Side-chain substitutions in an antibody Fv modelled against a Corynebacterium DUF1990 protein

A histidine on a β-strand sits in the middle of the site that this antibody Fv covers on its target, a DUF1990 domain-containing protein from Corynebacterium. The site extends over an adjoining loop, neighbouring strands and part of a helix. All structures and binding outcomes here are computed from models of the complex, not measured.

Target sequence: MKTSPLSYPESLHGTSEDLLIGNAKASKGWQITDRKLVLGYGEECFQNAVQQLFSWEAHQHAGITVTESDSIVELKFWSIRSYCRVLKSHQGSRRAILIYGTLEKHVERGEEAFEITMADNDQVTAHIVAFSKPAKWWAKLANPVVRLVQLRITDKYLEGLKP

Starting design: VH: QVQLVQSGAEVKKPGASVKVSCKAFGYTFTGPMIHWVRQAPGQGLEWVGWINGYSGKTNYAQKFQGRVTMTRDTSISTAYMELSRLRSDDTAVYYCAREDPYTFPVPIWGQGTMVTVSS VL: DIQMTQSPSSVSASVGDRVTIACRASESIFKSLNWYQQRPGKAPQLLIYAASTLHSGVPSRFSGSGSGTDFTLTINSLQPEDFATYYCQQSKMIRYTFGGGTKLEIK

Modelled complex:
Amino acid sequence: MKTSPLSYPESLHGTSEDLLIGNAKASKGWQITDRKLVLGYGEECFQNAVQQLFSWEAHQHAGITVTESDSIVELKFWSIRSYCRVLKSHQGSRRAILIYGTLEKHVERGEEAFEITMADNDQVTAHIVAFSKPAKWWAKLANPVVRLVQLRITDKYLEGLKP
Amino acid sequence: QVQLVQSGAEVKKPGASVKVSCKAFGYTFTGPMIHWVRQAPGQGLEWVGWINGYSGKTNYAQKFQGRVTMTRDTSISTAYMELSRLRSDDTAVYYCAREDPYTFPVPIWGQGTMVTVSS
Amino acid sequence: DIQMTQSPSSVSASVGDRVTIACRASESIFKSLNWYQQRPGKAPQLLIYAASTLHSGVPSRFSGSGSGTDFTLTINSLQPEDFATYYCQQSKMIRYTFGGGTKLEIK
């Protein structure tokens, strides 16, 4: 598992960050999630959001149980497990970023980026971008329902980053 | 003008400890991470760790776990790195450096503090 | 931890030459690669971040390229002030690592 390849094309590896900063366009056939939320202002707001993201508390708020070993994380939602590799993990002083991509083709495959920024006016914003594609034939058939759940989970992540 | 000013050179004996200070000027100290990087004479750069100026949270390179302690004093905008159980191969210049708050390189460096460990 | 390997360890060149320095990561770091210049007796100075973006004030004769595991720093038309040691550094993970350095010497 530590050496397993990511389950999506190599040309897309790390490109969720390009989507975050507005330097890229979505690849055809990939579902894009792009959600922002202003969390508040100032250093305490920023540090709280960073704490909630990197301790996996935001994921727990969304009903995701996280088990981490080295750069590999298991994301469990109900009975569904997804194994991901952390591609970037950095806690800067005005920007923190966490990116992981799927290792196995369970329900969905893709990449998710979480960004917390504190602007020059101290406004703190959470920004979540993901690209995904159904990995199983039944997930392709149930895709509208799976998609609604994904979007709800993303909104829950954002709620978990609020002070 | 953003700058980092470090404490002066130190000469220590094996087995002792050294504490290097790094005082910040020209920015809000509690925001940015401070990194510590060392360089033995004629050798390359070696990352030691970082400290968060706000929370005091630290992260150390595996090589230094158990021997290094990083602290900070927000009231005087100063970060500290203490290295214990010194050995002769700890002889190096020790730099503090501030990361870019958004892009994550380390553009702002202190002048360096030479620590010499000799019997 | 991610290991960074630089090559060559040293290179001799003349003013006006083009020099290329390579850096390889032990695993993909995508574009999270920074380059530093260190003159003798001085602290390192940032040249390039995000693999190819020049830091403010860096002359355009410096350029960076690469993605994934293989990266290069290129210096076109060397100047006397460019004779220094160059380091690559990964910032993909919270635990930074540096390459071993490449010393650029005057021929």

Binder residues carry H: for the heavy chain or L: for the light chain, and target residues have no prefix. Numbering is sequential along each chain and follows no antibody scheme. Each candidate is compared with the parent, the best design up to that point.

The first candidate carries H:Y102Q in CDR-H3, where H:Tyr102 rests against Arg95 and hydrogen-bonds to it through the binder's backbone. Predicted affinity falls sharply, and the variant cannot be placed reliably on the target. Glutamine has the same backbone groups, so the loss probably traces to the missing aromatic side chain.

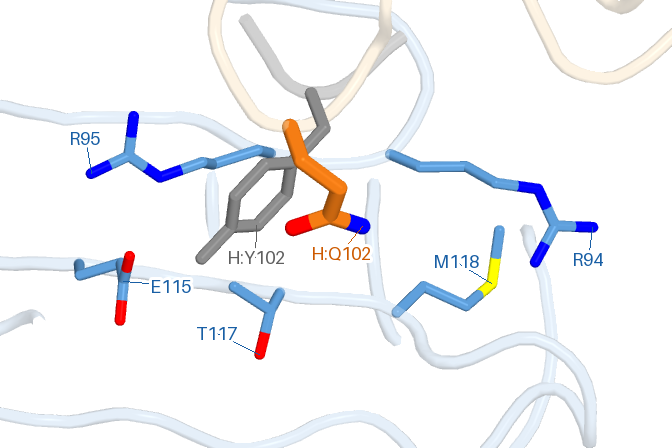
H:Y102Q beside target Arg94, Arg95 and Met118, with the old side chain gray, the new one orange and target residues blue. These views use one predicted model apiece and draw its polar contacts as dashes; the text goes by what most predictions agree on, which may be fewer bonds.

H:Y102D replaces the same tyrosine, Arg95's partner, with aspartate. The candidate ranks far lower and has no dependable binding pose. A negative charge might seem to suit a nearby arginine, but it apparently cannot stand in for the ring.

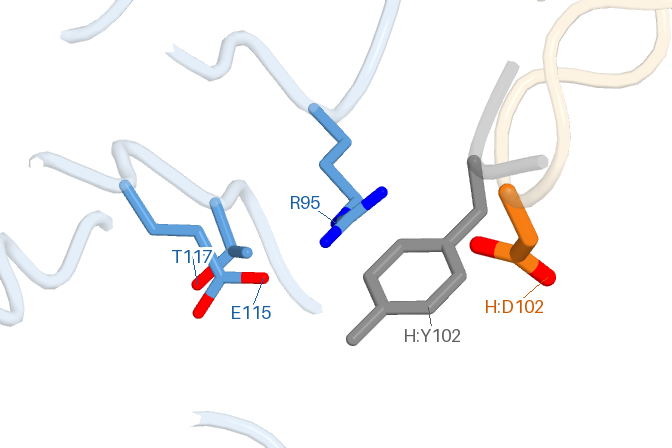
H:Y102D with target Arg95, Glu115 and Thr117.

In CDR-L3, L:M93T shortens a methionine that only grazes Val86, Ser89 and His90. Predicted affinity is essentially unchanged, and the parent is kept. Threonine still brushes Ser89 and His90, which suggests that methionine's full length is dispensable here.

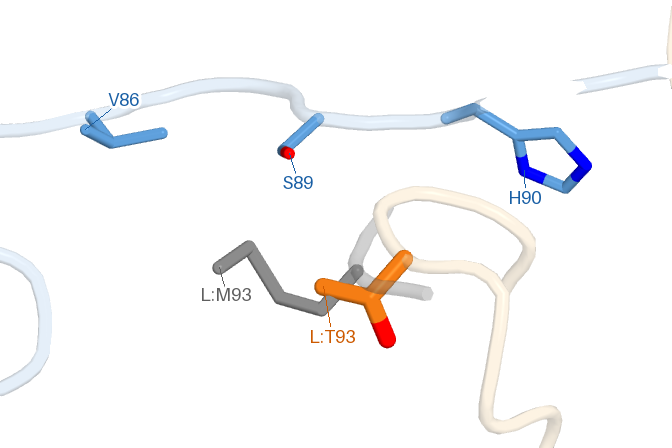
L:M93T with target Val86, Ser89 and His90.

H:M33N alters a CDR-H1 methionine in faint contact with Gln91 and Ser93. The modelled interface improves, and this candidate becomes the parent. H:Asn33 hydrogen-bonds to the backbone of Gln91, although H:Glu99 loses its bond to the Ser93 backbone. A short amide probably suits this stretch of polar main chain better than a loosely placed hydrophobic group.

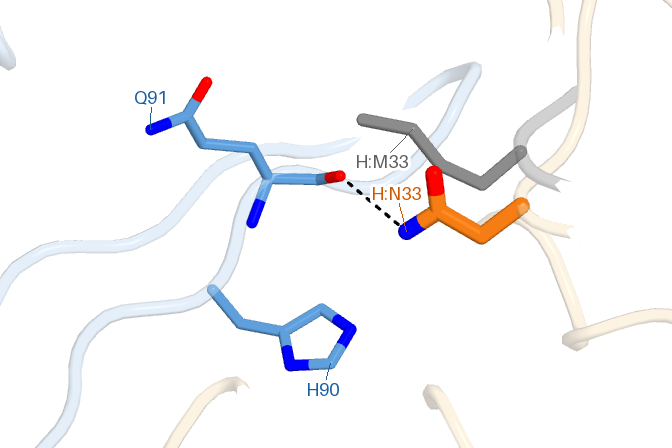
H:M33N with target His90 and Gln91.

H:Y102D is next applied to the new parent, in which the tyrosine lies against Arg94, keeps its backbone bond to Arg95 and hydrogen-bonds to the Met118 backbone. By the model, the variant is far less likely to bind. No convincing pose emerges, plausibly because aspartate is too short to cover Arg94 and reach Met118.

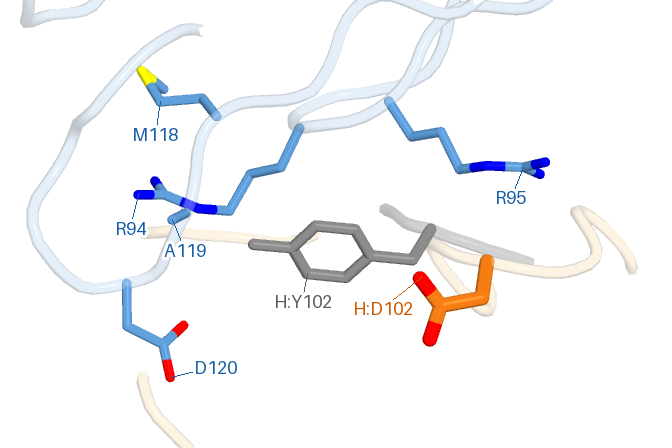
H:Y102D with target Arg94, Arg95, Met118 and Asp120.

L:M93G removes the side chain of L:Met93, which now skims the strand from Val86 to His90. The candidate ranks far lower, and its position on the target is uncertain. Such light contacts do not explain so large a loss. Since threonine was tolerated earlier, glycine may make CDR-L3 too flexible.

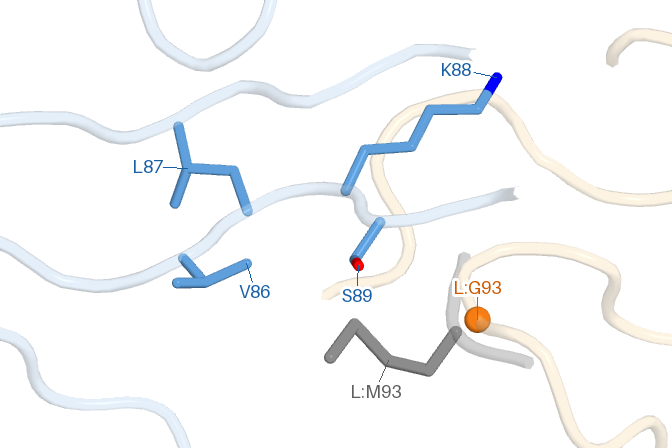
L:M93G with target Val86 through Ser89.

H:Y102A trims to a methyl group the tyrosine that contacts Arg94, Arg95 and Met118. The substitution is predicted to diminish binding severely, and the complex has no trustworthy arrangement. Alanine presumably offers too little surface, and it lacks a hydrogen-bonding side chain.

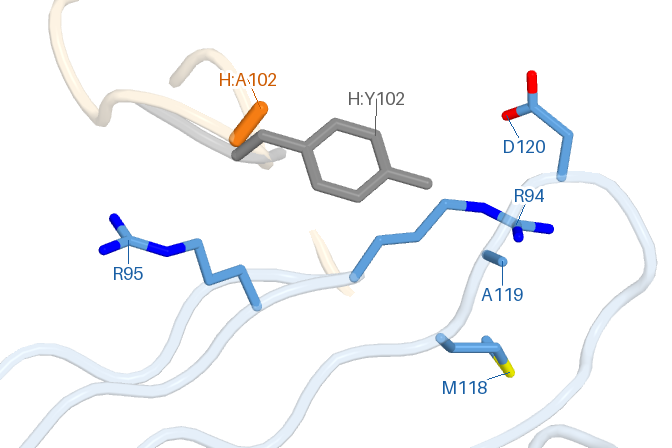
H:Y102A laid onto the parent's pose, with target Arg94, Arg95 and Met118.

Further along CDR-H3, H:F104D replaces a phenylalanine nestled against His90, Gly92, Arg95 and Ile97. The modelled interface deteriorates. Aspartate forms a salt bridge with Lys88 but retains only His90 among the ring's partners. Elsewhere, L:Ile94 gains a backbone bond with Ser89, while H:Tyr102 loses its bonds to Arg95 and Met118. The ion pair seems a poor exchange for packing that may also steady the loop.

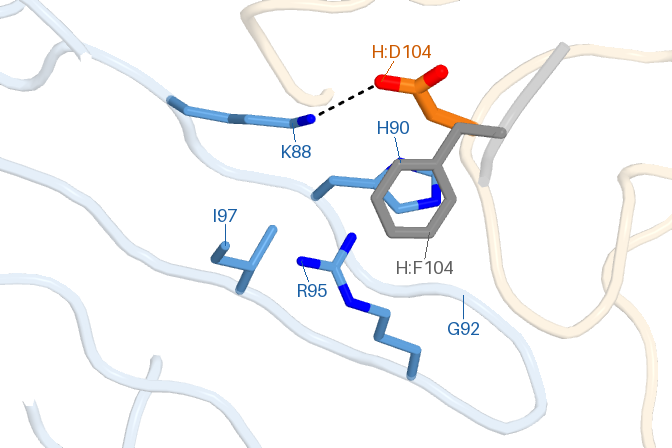
H:F104D with target Lys88, His90, Gly92, Arg95 and Ile97.

H:Y102E puts glutamate where tyrosine meets Arg94, Arg95 and Met118. Predicted affinity falls steeply, with no well-defined pose. The longer acid fails as aspartate does, suggesting that reach and charge do not replace a flat aromatic surface.

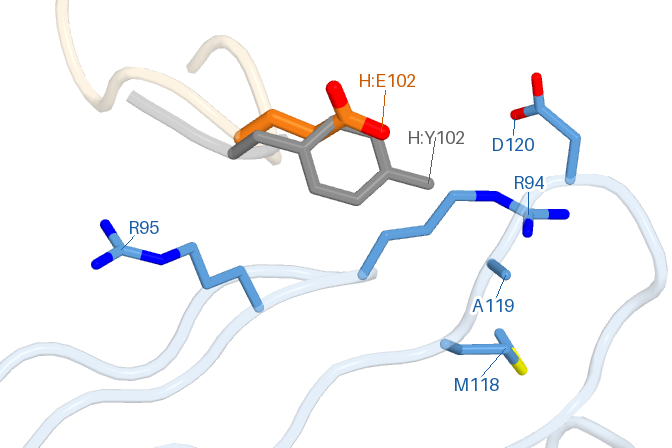
H:Y102E with target Arg94, Arg95, Met118 and Asp120.

In CDR-H1, H:P32Y exchanges a proline in marginal contact with Ser93 for tyrosine. The candidate ranks higher and is carried forward. The tyrosine itself is just as marginal a contact, but the H:Gly31 backbone now bonds to Ser93, L:Met93 settles against Lys88, and L:Ile94 pairs its backbone with that of Ser89. The benefit appears indirect, perhaps because removing proline lets the loop and the Fv seat differently.

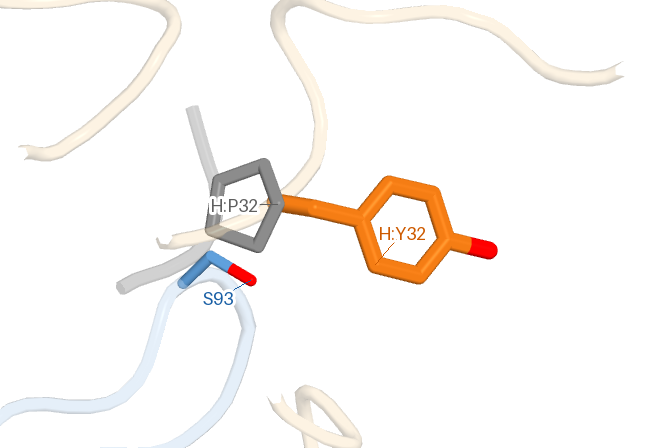
H:P32Y with target Ser93.

H:Y102G deletes the side chain of the tyrosine, which still engages Arg94, Arg95 and Met118. This variant is much less likely to bind, by the model, and cannot be positioned with confidence. Loss of the ring is again the likely cause, possibly compounded by added flexibility.

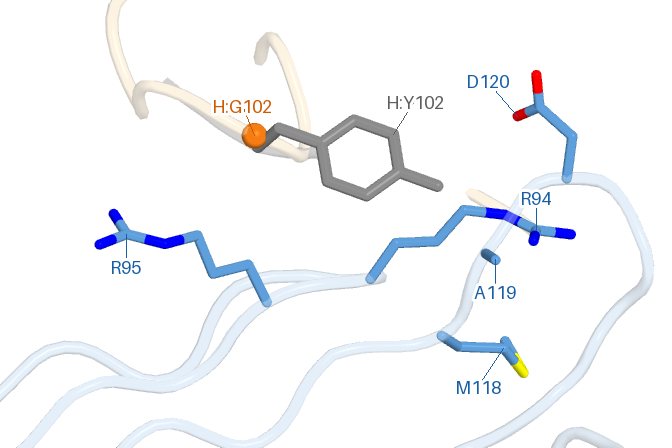
H:Y102G with target Arg94, Arg95 and Met118.

H:G31Y adds a large side chain at a CDR-H1 position whose backbone bonds to Ser93. The candidate ranks about level with the parent and is not retained. H:Tyr31 keeps that bond and leans on Arg94, to which H:Tyr102 gains a hydrogen bond. However, H:Asn33 loses its bond to Gln91, H:Tyr54 its packing with Gln47, and H:Pro101 its packing with Ser93. The gains and losses seem to cancel.

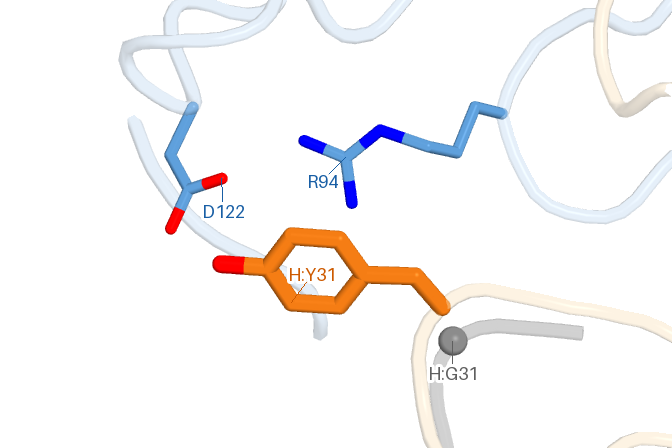
H:G31Y with target Arg94 and Asp122.

H:P101V changes a CDR-H3 proline that sits against Ser93 and Arg94 and makes backbone-to-backbone hydrogen bonds with Arg94 and Arg95. The modelled interface deteriorates greatly. Valine keeps only the packing with Arg94, and the light chain loses contacts with Gly14, Leu87 and Lys88. Proline's rigid ring probably holds the loop in the shape needed for backbone pairing.

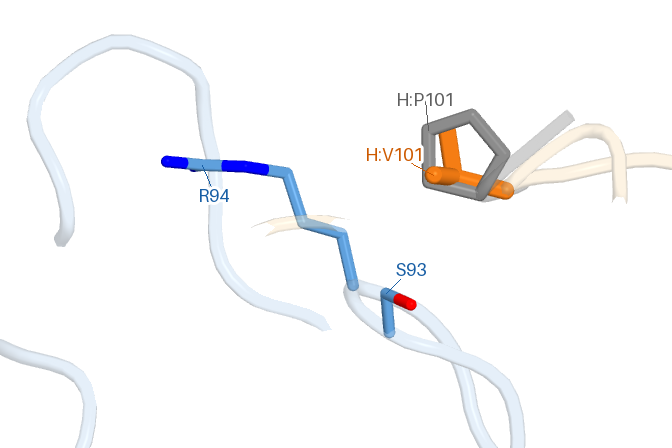
H:P101V with target Ser93 and Arg94.

In CDR-L3, L:K92N replaces a lysine that lies against Leu87 and Lys88, hydrogen-bonds to the Leu87 backbone and pairs its own backbone with that of Ser89. Predicted affinity rises strongly, and the substitution is kept. Asparagine preserves these contacts except the packing with Leu87. In the heavy chain, H:Trp50 and H:Glu99 now press against His90, and H:Tyr54 hydrogen-bonds to Glu44. A shorter, neutral side chain may relieve repulsion from Lys88 and allow a closer fit overall.

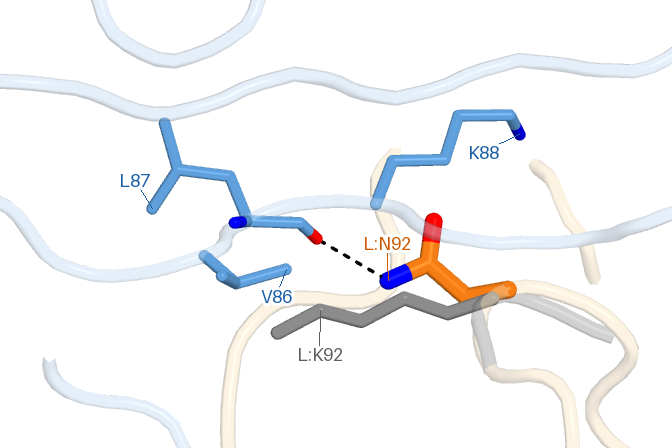
L:K92N with target Val86, Leu87 and Lys88.

The best design overall combines H:M33N, H:P32Y and L:K92N. It ranks far higher than the start, and its interface is predicted with confidence.

Final design: VH: QVQLVQSGAEVKKPGASVKVSCKAFGYTFTGYNIHWVRQAPGQGLEWVGWINGYSGKTNYAQKFQGRVTMTRDTSISTAYMELSRLRSDDTAVYYCAREDPYTFPVPIWGQGTMVTVSS VL: DIQMTQSPSSVSASVGDRVTIACRASESIFKSLNWYQQRPGKAPQLLIYAASTLHSGVPSRFSGSGSGTDFTLTINSLQPEDFATYYCQQSNMIRYTFGGGTKLEIK

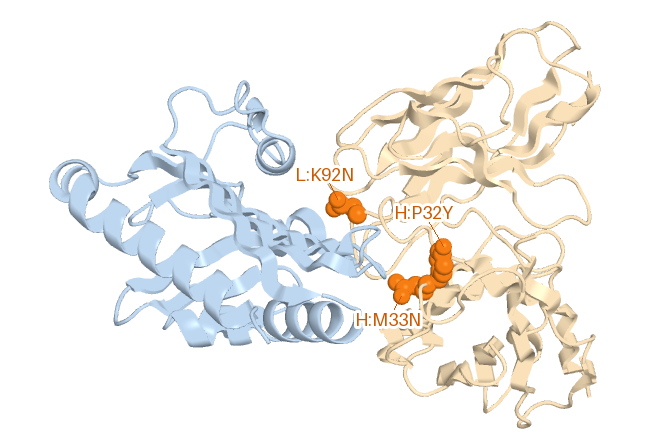
The final complex, with the target pale blue, the binder pale orange and the side chains changed by H:P32Y, H:M33N and L:K92N as orange spheres.

The predictions favor a binder that follows the target's backbone from Leu87 to Arg95, with CDR-L3 paired to Ser89 and CDR-H3 to Arg94 and Arg95. In CDR-H3 they favor a rigid proline at H:101, a tyrosine at H:102 spanning Arg94 and Met118, and a phenylalanine at H:104 against His90 and Arg95. H:Trp50, H:Glu99 and L:Tyr96 also surround His90, though no candidate varies them.

Short, neutral amides are preferred at H:33 and L:92, where they bond to target backbone, and tyrosine is preferred to proline at H:32. The models disfavor small or non-aromatic polar residues at H:102, valine at H:101, glycine at L:93 and lysine at L:92. They also disfavor acids in place of the CDR-H3 aromatic rings, despite the basic target residues nearby.